The target was a PRD domain-containing protein from Bacillota, possibly a single domain of it. The site, approached by an antibody Fv, was a largely helical surface mixing hydrophobic and charged side chains.

Target sequence: MDDLLKQRLDILEESDQISPEIKIAVIDFAQEFEKKYALILTEENGSMLITHLAIALTRIKNGEEINAIDELVLDEVKQSKLYDELPKFYKRLEEQLSIKIPDSEKGFIAAHACTILSKLQNEGGEKGD

Starting antibody: VH: QVQLVQSGAEVKKPGASVKVSCKASGYTNLNDWVNWMRQAPGQGLEWMGWILPIESITKYADKFQGRVTFTLDTSISTAYMELSRLRSDDTAVYYCARQENPLSADFYWGQGTLVTVSS VL: DVVMTQSPLSLPVTLGQPASISCRSSQSLLNSYGNTLLHWYLQKPGQSPQLLIYKVSNRYSGVPDRFSGSGSGTDFTLKISRVEAEDVGVYYCMQQLKPPFTFGQGTKLEIK

Co-folded model of the target and the binder:
Amino acid sequence: MDDLLKQRLDILEESDQISPEIKIAVIDFAQEFEKKYALILTEENGSMLITHLAIALTRIKNGEEINAIDELVLDEVKQSKLYDELPKFYKRLEEQLSIKIPDSEKGFIAAHACTILSKLQNEGGEKGD
Amino acid sequence: QVQLVQSGAEVKKPGASVKVSCKASGYTNLNDWVNWMRQAPGQGLEWMGWILPIESITKYADKFQGRVTFTLDTSISTAYMELSRLRSDDTAVYYCARQENPLSADFYWGQGTLVTVSS
Amino acid sequence: DVVMTQSPLSLPVTLGQPASISCRSSQSLLNSYGNTLLHWYLQKPGQSPQLLIYKVSNRYSGVPDRFSGSGSGTDFTLKISRVEAEDVGVYYCMQQLKPPFTFGQGTKLEIK
């Protein structure tokens, strides 16, 4: 994660929007995501994923629920290779935070993650890797 | 280049509410914090709070907690500040201000909206 | 909340003379990345605030080099080496370390 993206999490923590435990879990998620897909999450590309994940994990910890993502959007996300790889990330978060991530949250997290990978991997491939 | 255009001056009676709009023109990115500030006549600047477009997360300064509400309409790139139960000491110029990134010291300020609270 | 205290609140200065404004924070403004998140703004009459100095000592683009910032920890200073007529207005320090973001009370600079 770049410094601006880390500082975004610091602001969320300092404003009591997330706990220190949630901040650590999001940072760990980001590091594993970066390692798996050989990319760097930045404020520009990752602010939506990182902010959404931090707030989603806080909602789950507090027992709060949300409406599920649009089914058409979810169907599109399910066609991504990333979608089949996300359960390992969810399991790690669930173990770290002693939570169960509901399907309603998984849909939104997957949508954000797929968008990032589609953009960055296409841009990396286009530059002649 | 982002410009912020605020709604016009308002005159209110004590106990009323006011809703100030702040419309971004040019680039319509709403991922940045939208801050609200005010300045009473002859007084200093006071930060009222912010709204983060992602998840519509708000932080209000304690002084305004329970009286102020920030909202967004992303379809028209407009932020709103509503202050209720107005008192004469709420007479001020109200500003919205945006940043290019979460730690930029360079705010893009709206032109200000004078709210006068008088009987 | 982080309290920002400015001194003086009124600063009459003879044209061409130096001016100095003090700002003190109730706690360190150093973040974990080694940046001190203290900024200086000028609000000219009838205008919105404009950035002069960010992160203690960095002049914003277009700000004359007669403006300088210094300090560390909780004590900060804005200096104007030679005051010009266009420098009239109210100067604010502001902390951006953590919400609520807070301003000093302001220092009104006037030409004698």
């Amino acid at each position: 994660m770049d410094d601006l993206l880390k500082q975004r999490l610091d602001i969320l923590e300092e404003s009591d929007q997330i706990s220190p435990e949630i901040k650590i879990a999001v940072i760990d998620f980001a590091q594993e995501f970066e390692k798996k897909y050989a990319l760097i999450l930045t404020e520009e590309n990752g602010s939506m994923l990182i902010t959404h994940l931090a707030i989603a994990l806080t909602r789950i910890k507090n027992g709060e629920e949300i409406n599920a993502i649009d089914e058409l959007v979810l169907d599109e996300v399910k066609q991504s290779k990333l979608y089949d790889e996300l359960p390992k990330f969810y399991k790690r978060l669930e173990e770290q935070l002693s939570i169960k991530i509901p399907d309603s949250e998984k849909g939104f997290i997957a949508a954000h993650a797929c968008t990032i990978l589609s953009k960055l991997q296409n841009e990396g491939g286009e530059k002649g890797d | 280049q982002v410009q912020l255009v605020q709604s016009g001056a308002e005159v209110k009676k004590p106990g009323a509410s006011v809703k100030v709009s702040c419309k971004a023109s040019g680039y319509t990115n709403l991922n940045d914090w939208v801050n609200w500030m005010r300045q009473a006549p002859g007084q200093g600047l006071e930060w009222m709070g912010w709204i983060l477009p992602i998840e519509s997360i708000t932080k209000y300064a304690d002084k305004f907690q329970g009286r102020v509400t920030f909202t967004l309409d992303t379809s028209i790139s407009t932020a709103y500040m509503e202050l209720s139960r107005l008192r004469s000491d709420d007479t001020a110029v109200y500003y919205c201000a945006r940043q290019e990134n979460p730690l930029s010291a360079d705010f893009y300020w709206g032109q200000g909206t004078l709210v006068t609270v008088s009987s | 909340d982080v309290v920002m205290t400015q001194s003086p609140l009124s600063l009459p200065v003879t044209l061409g003379q130096p001016a100095s404004i003090s700002c003190r924070s109730s706690q360190s403004l150093l973040n974990s990345y080694g940046n001190t998140l203290l900024h200086w703004y000028l609000q000219k009459p009838g205008q919105s605030p404009q950035l002069l100095i960010y992160k203690v000592s960095n002049r914003y683009s277009g700000v004359p080099d007669r403006f300088s910032g210094s300090g560390s920890g909780t004590d900060f200073t804005l200096k104007i080496s030679r005051v010009e007529a266009e420098d009239v207005g109210v100067y604010y320090c502001m902390q951006q370390l953590k919400p609520p973001f807070t301003f000093g009370q302001g220092t009104k600079l006037e030409i004698k």

All structures and outcomes here came from prediction, and nothing was measured experimentally. Numbering is sequential along each chain, and residues without a heavy-chain or light-chain label belong to the target.

The site ran from Leu4 to Gln17 and from Glu43 to Arg59. At the start, heavy-chain Trp33 lay against Arg8 and Ile11, heavy-chain CDR2 reached Gln17 and the region from Met48 to Arg59, and heavy-chain CDR3 covered Leu4, Gln7 and Glu43. The light chain met Lys6, Gln7, Asp10 and Glu14. Each design was built on, and compared with, the incumbent, meaning the best design so far.

Design 1 combined heavy-chain asparagine 31 to lysine, tryptophan 50 to alanine and leucine 103 to histidine, and was predicted to impair binding severely. Heavy-chain Asn31 had only grazed Arg8, heavy-chain Trp50 had brushed Ile11 and Ser15, and heavy-chain Leu103 had rested on Leu4 and Gln7. The mutant could not be placed reliably on the target, and no single mutation could be blamed.

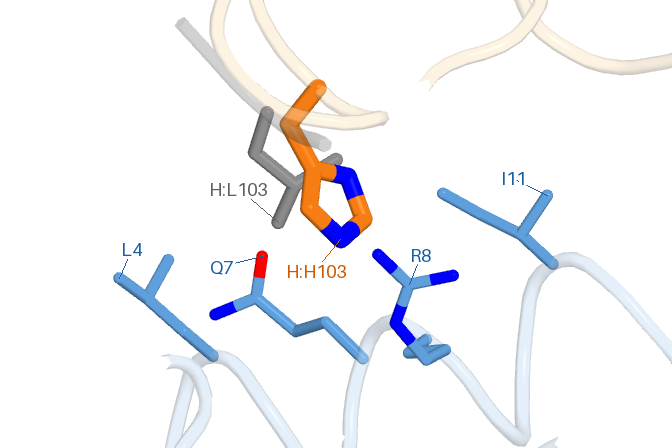
Heavy-chain leucine 103 to histidine, with the old side chain in gray, the new one in orange, and target Leu4, Gln7, Arg8 and Ile11 in blue. Here and below, any dashes link polar atoms that lie close in one sampled model; the text follows the consensus of the predictions, so the two can differ.

Design 2, light-chain serine 32 to lysine, left predicted binding essentially unchanged. The CDR1 serine had hardly reached Asp10, whereas the lysine formed a salt bridge with it. However, the new charge also sat near Lys23, and light-chain Tyr33 lost contact with Lys6, which may have cancelled the gain. The mutation was not kept.

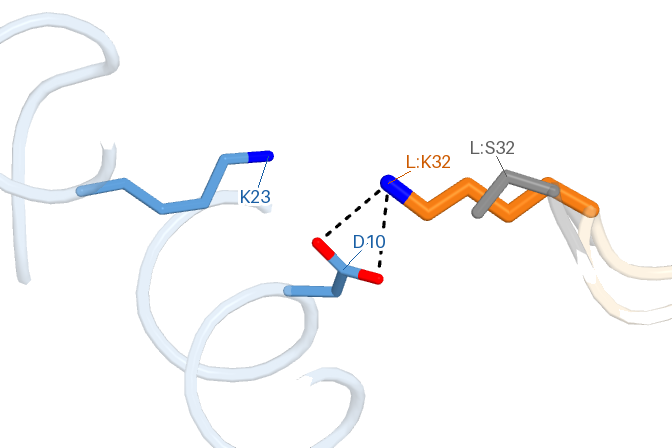
Light-chain serine 32 to lysine, with target Asp10 and Lys23.

In design 3, heavy-chain isoleucine 57 to valine made no appreciable difference to predicted binding. Both side chains lay against Gln17 and Ile55, suggesting that the extra carbon of isoleucine mattered little at this CDR2 position. The incumbent stayed.

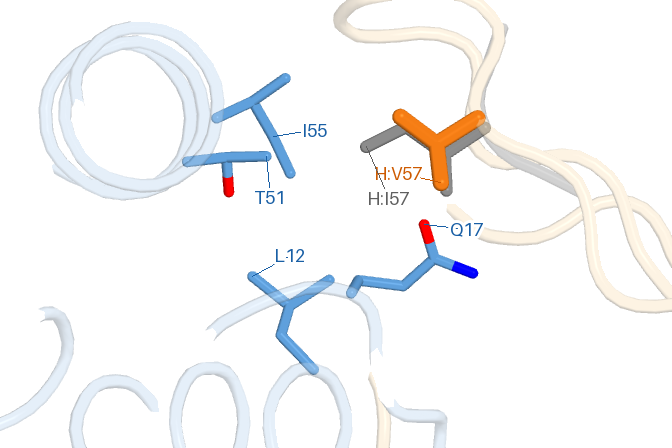
Heavy-chain isoleucine 57 to valine, with target Leu12, Gln17, Thr51 and Ile55.

Design 4 carried heavy-chain leucine 103 to valine with light-chain tyrosine 33 to asparagine and lysine 98 to aspartate. It was predicted to impair binding and was dropped. The valine kept Gln7 and traded Leu4 for Ile11. The tyrosine had contacted Lys6 and Gln7 and hydrogen-bonded to Asp10, but the shorter asparagine only skimmed Gln7 and Asp10. Where the lysine had lain against Glu14, the aspartate put one negative charge beside another. Heavy-chain Thr58 also lost its backbone hydrogen bond to Gln17. Repulsion and lost contacts were both plausible causes.

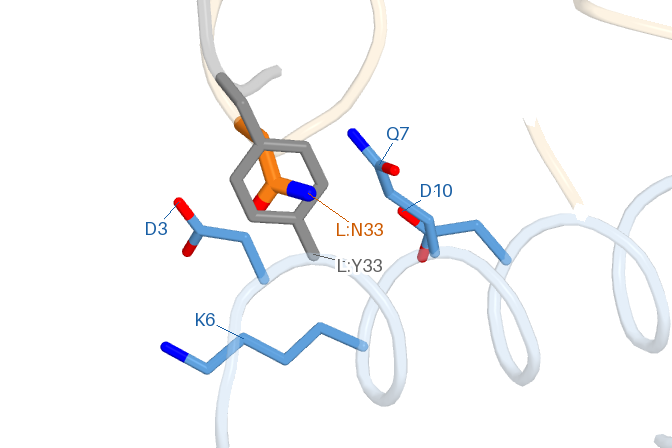
Light-chain tyrosine 33 to asparagine, with target Asp3, Lys6, Gln7 and Asp10.

Heavy-chain glutamate 100 to proline, design 5, was predicted to be neutral. Neither residue made lasting contact with the target from this CDR3 position. The neighbouring heavy-chain Asn101 picked up Glu43 without evident benefit, and the glutamate was retained.

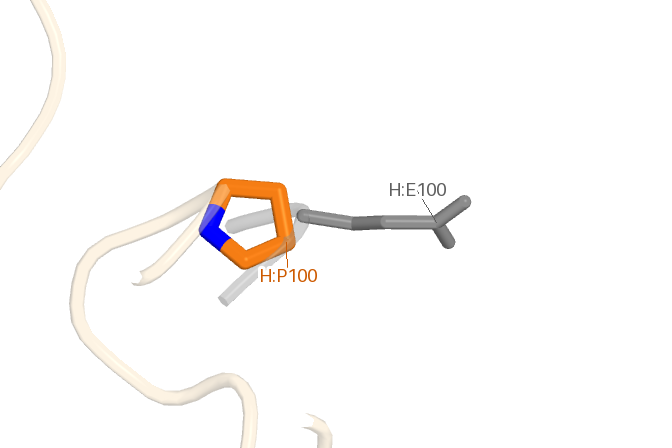
Heavy-chain glutamate 100 to proline, with no target residue near enough to be drawn.

Design 6 changed heavy-chain leucine 103 to phenylalanine, which was predicted to impair binding. The leucine had fitted against Leu4 and Gln7, while the mutant gave no trustworthy complex to inspect. A rigid aromatic ring may have been too bulky for that space. Leucine stayed.

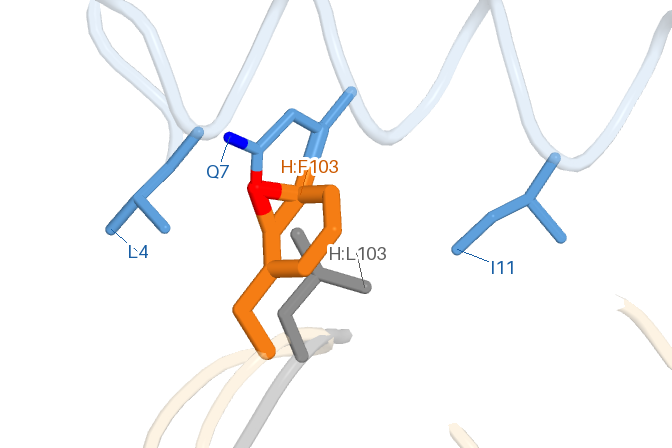
Heavy-chain leucine 103 to phenylalanine, with target Leu4, Gln7 and Ile11.

With light-chain tyrosine 33 to arginine, design 7 was about level with the incumbent in predicted binding. The arginine replaced the hydrogen bond to Asp10 with salt bridges to Asp3 and Asp10, but gave up Gln7 and lay against the similarly charged Lys6. Elsewhere, heavy-chain Trp33 gained Leu12, heavy-chain Trp50 and Leu103 gained Ile11, and heavy-chain Lys59 lost Ser15. Gains and costs seemed to balance in this patch of mixed charge, and the mutation was not adopted.

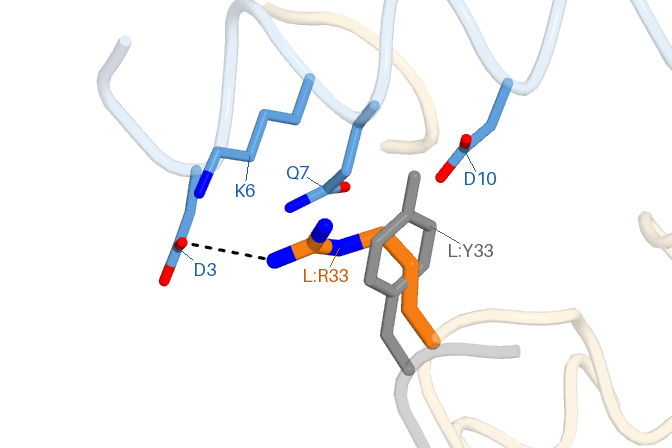
Light-chain tyrosine 33 to arginine, with the old binder laid onto the new pose beside target Asp3, Lys6, Gln7 and Asp10.

Design 8, heavy-chain glutamate 55 to tyrosine, was predicted to impair binding greatly. The CDR2 glutamate had hydrogen-bonded to His52, leaned on Ile55 and formed a salt bridge with Arg59. The mutant's position on the target was uncertain, but a large neutral ring could not supply that salt bridge, a likely reason for the loss. The starting antibody remained the incumbent.

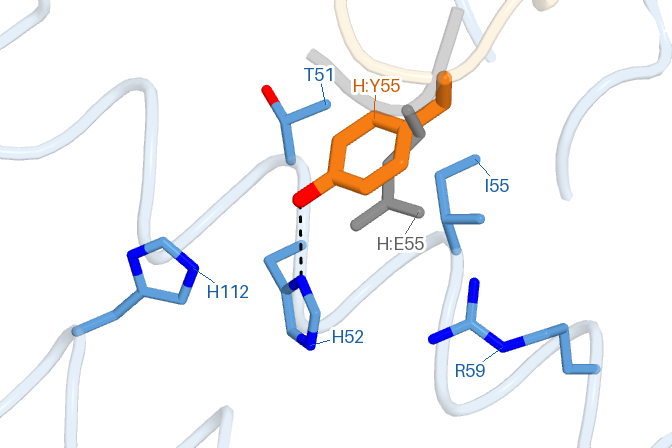
Heavy-chain glutamate 55 to tyrosine, with target Thr51, His52, Ile55, Arg59 and His112.

Design 9 brought together heavy-chain tryptophan 33 to phenylalanine, heavy-chain isoleucine 54 to serine and light-chain proline 99 to leucine. It was predicted to improve binding greatly. In heavy-chain CDR1, the smaller ring kept Ile11 and released Arg8. In heavy-chain CDR2, the serine kept Met48 and released Thr51. In light-chain CDR3, where the proline had scarcely met Glu14 and Ser15, the leucine settled against both and made a backbone hydrogen bond to Glu14.

Around them, heavy-chain Asn31 gained hydrogen bonds to Thr51 and the backbone of Ser47, and heavy-chain Trp50 reached Gln17, while light-chain Lys98 lost its packing against Glu14. The smaller heavy-chain residues may have let their neighbours approach the target, and replacing proline freed a backbone NH, but the individual contributions were not separated. Design 9 became the incumbent with all three mutations.

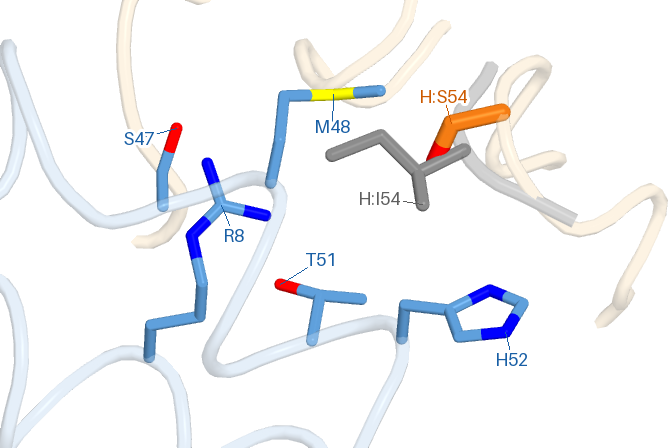
Heavy-chain isoleucine 54 to serine, with target Arg8, Ser47, Met48, Thr51 and His52.

Design 10 added light-chain glutamine 96 to glutamate and was predicted to improve binding. This CDR3 position had no persistent target contact before or after, so direct contacts did not explain the result. Heavy-chain Trp50 and Leu103 closed onto Ile11, and heavy-chain Pro102 gained a backbone hydrogen bond to Gln7, while heavy-chain Asn101 lost Glu43 and light-chain Tyr33 lost Gln7. An indirect adjustment of the loops was one possible reading. This design became the incumbent.

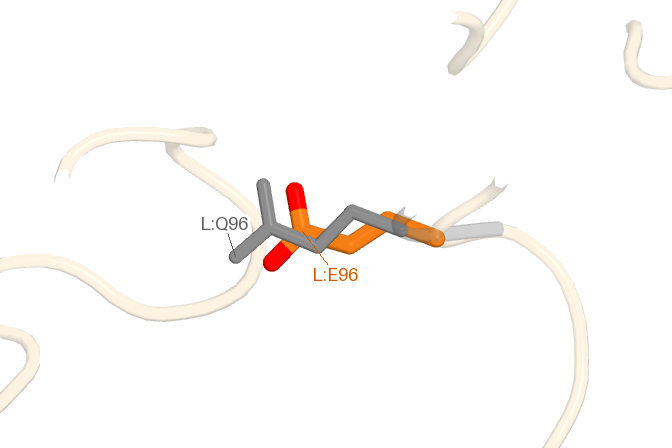
Light-chain glutamine 96 to glutamate, with no target residue close enough to show.

Design 11 joined heavy-chain asparagine 31 to serine and glutamate 100 to lysine with light-chain serine 32 to lysine, and predicted binding held steady. Heavy-chain Ser31 kept hydrogen bonds to Arg8 and Ser47 but not Thr51. Heavy-chain Glu100 had been marginally near Arg8 and Glu43, and its replacement found no stable partner. Light-chain position 32, previously free of the target, now formed a salt bridge with Glu13, again close to Lys23. Heavy-chain Asn29, Leu30 and Asp32 engaged target Ser47, Met48 and Arg8 respectively, while heavy-chain CDR2 lost interactions with Ile11, Asp16 and Gln17. The exchange appeared even, and the incumbent stood.

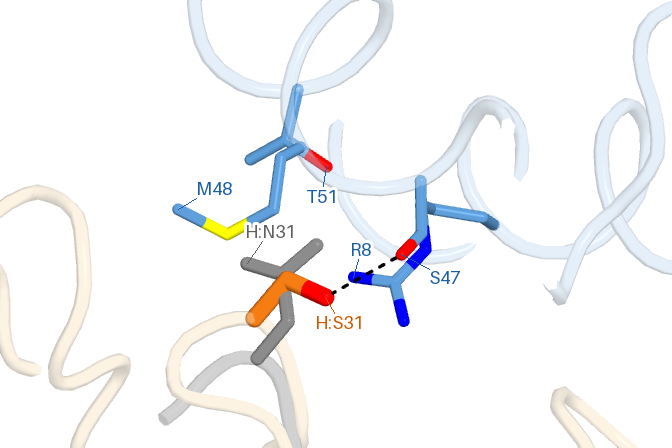
Heavy-chain asparagine 31 to serine, with target Arg8, Ser47, Met48 and Thr51.

In design 12, heavy-chain serine 54 to methionine, heavy-chain proline 102 to leucine and light-chain lysine 98 to tyrosine were together predicted to impair binding sharply. The methionine reached His52 as well as Met48. The leucine kept Arg8 and added Ile11 and Glu43, but lost the proline's packing and backbone hydrogen bond with Gln7. The tyrosine, like the lysine, only grazed Glu14. Among other shifts, heavy-chain Glu55 stopped packing against His52 and heavy-chain Trp50 left Gln17. Crowding in heavy-chain CDR2 or a less constrained heavy-chain CDR3 could have been responsible. None of the mutations was kept.

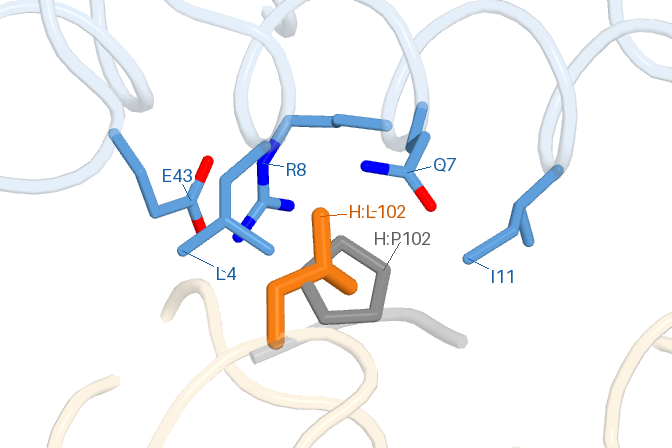
Heavy-chain proline 102 to leucine, with target Leu4, Gln7, Arg8, Ile11 and Glu43.

Design 13 comprised heavy-chain serine 54 to phenylalanine, heavy-chain proline 102 to leucine and light-chain tyrosine 33 to isoleucine. It was predicted to impair binding severely and was discarded. The phenylalanine spread beyond Met48 to Thr51, His52 and His112, the leucine again lost Gln7, and the isoleucine touched Asp3 and Lys6 without the tyrosine's hydrogen bond to Asp10. Heavy-chain Trp50 again left Gln17. As in design 12, a bulkier heavy-chain residue 54 came with the loss of heavy-chain Pro102, so the two effects could not be told apart.

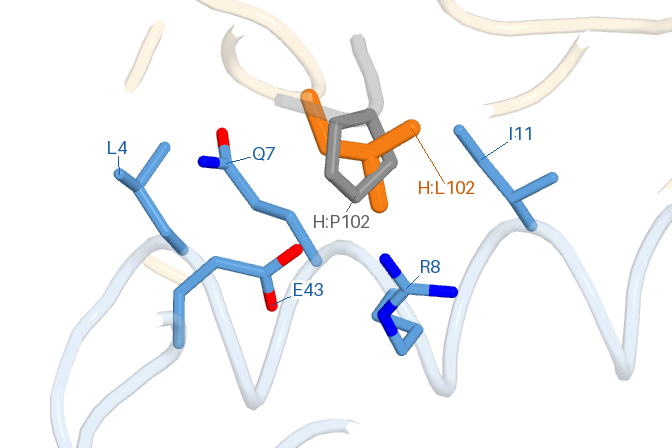
Heavy-chain proline 102 to leucine in design 13, with target Leu4, Gln7, Arg8, Ile11 and Glu43.

Heavy-chain leucine 103 to asparagine, design 14, had little effect on predicted binding. The asparagine held Gln7 but lost Ile11, as did light-chain Leu99 and Phe101. Heavy-chain Pro102 lost its hydrogen bond to Gln7 and gained Glu43, and light-chain Tyr33 regained Gln7. Alongside design 6, this suggested that size and shape mattered more here than hydrophobicity. The incumbent kept its leucine.

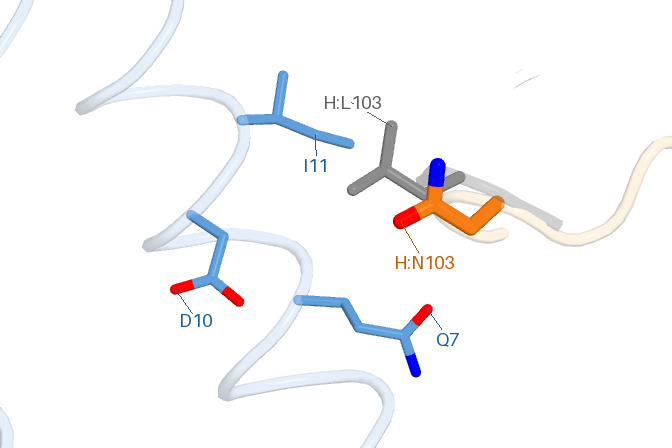
Heavy-chain leucine 103 to asparagine, with target Gln7, Asp10 and Ile11.

Design 15, heavy-chain phenylalanine 33 to arginine, was predicted to impair binding greatly. The phenylalanine had covered Ile11, and no dependable arrangement emerged for the mutant. Since both tryptophan and phenylalanine had been accommodated, a positive charge probably suited neither the hydrophobic Ile11 nor the nearby Arg8. The mutation was rejected.

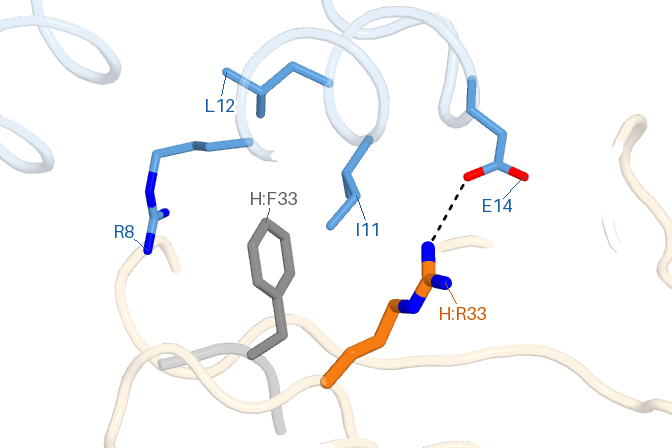
Heavy-chain phenylalanine 33 to arginine, with target Arg8, Ile11, Leu12 and Glu14.

Design 16 combined heavy-chain glutamate 55 to threonine, heavy-chain proline 102 to glutamate and light-chain tyrosine 33 to histidine, a set predicted to impair binding severely. The original residues had supplied, respectively, the salt bridge to Arg59, a backbone hydrogen bond to Gln7 and a hydrogen bond to Asp10. The new complex was too uncertain to interpret. The result agreed with design 8, though any of the mutations could have contributed, and the incumbent was unchanged.

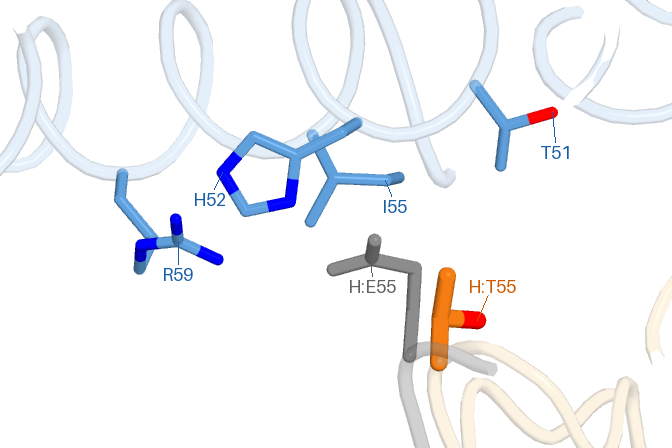
Heavy-chain glutamate 55 to threonine, with the variant laid onto the earlier design's pose beside target Thr51, His52, Ile55 and Arg59.

Design 17 made heavy-chain asparagine 31 to serine alone, and predicted binding stayed about the same. The serine preserved the backbone hydrogen bond to Arg8 and a hydrogen bond to Ser47. It lacked the asparagine's packing and its bonds to Thr51 and the Ser47 backbone, which therefore appeared dispensable. The mutation was not carried forward.

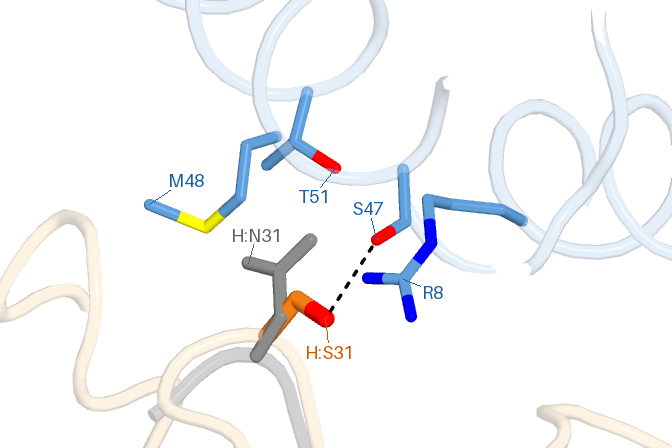
Heavy-chain asparagine 31 to serine in design 17, with target Arg8, Ser47, Met48 and Thr51.

The best overall was design 10, which had a confidently modelled interface and was predicted to bind far better than the start. It carried heavy-chain Phe33 and Ser54 and light-chain Glu96 and Leu99.

Final antibody: VH: QVQLVQSGAEVKKPGASVKVSCKASGYTNLNDFVNWMRQAPGQGLEWMGWILPSESITKYADKFQGRVTFTLDTSISTAYMELSRLRSDDTAVYYCARQENPLSADFYWGQGTLVTVSS VL: DVVMTQSPLSLPVTLGQPASISCRSSQSLLNSYGNTLLHWYLQKPGQSPQLLIYKVSNRYSGVPDRFSGSGSGTDFTLKISRVEAEDVGVYYCMQELKLPFTFGQGTKLEIK

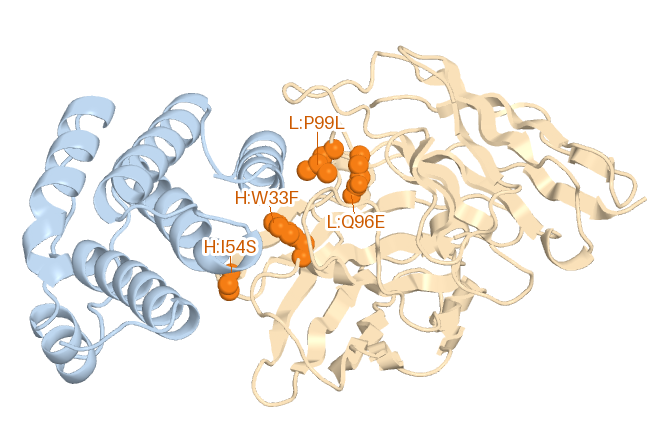
The whole final complex, with the target in pale blue, the antibody in pale orange and the side chains that differ from the start as orange spheres.

Taken together, the predictions favored a hydrophobic cluster around target Ile11, formed by an aromatic residue at heavy-chain 33, heavy-chain Trp50 and Leu103, and light-chain Leu99 and Phe101. They also favored glutamate at heavy-chain 55, facing His52 and Arg59, and glutamate at light-chain 96, apparently acting indirectly. A small residue at heavy-chain 54 by Met48, proline at heavy-chain 102 by Gln7 and leucine at light-chain 99 by Glu14 were supported only through combined mutations.

There was modelled latitude for asparagine or serine at heavy-chain 31, isoleucine or valine at heavy-chain 57, leucine or asparagine at heavy-chain 103, and tyrosine or arginine at light-chain 33, both able to reach Asp10. Extra salt bridges from light-chain CDR1, where target lysines lay close by, brought no predicted gain. The predictions argued most directly against arginine at heavy-chain 33, trading the acid at heavy-chain 55 for a bulky neutral residue, and an aromatic ring at heavy-chain 103.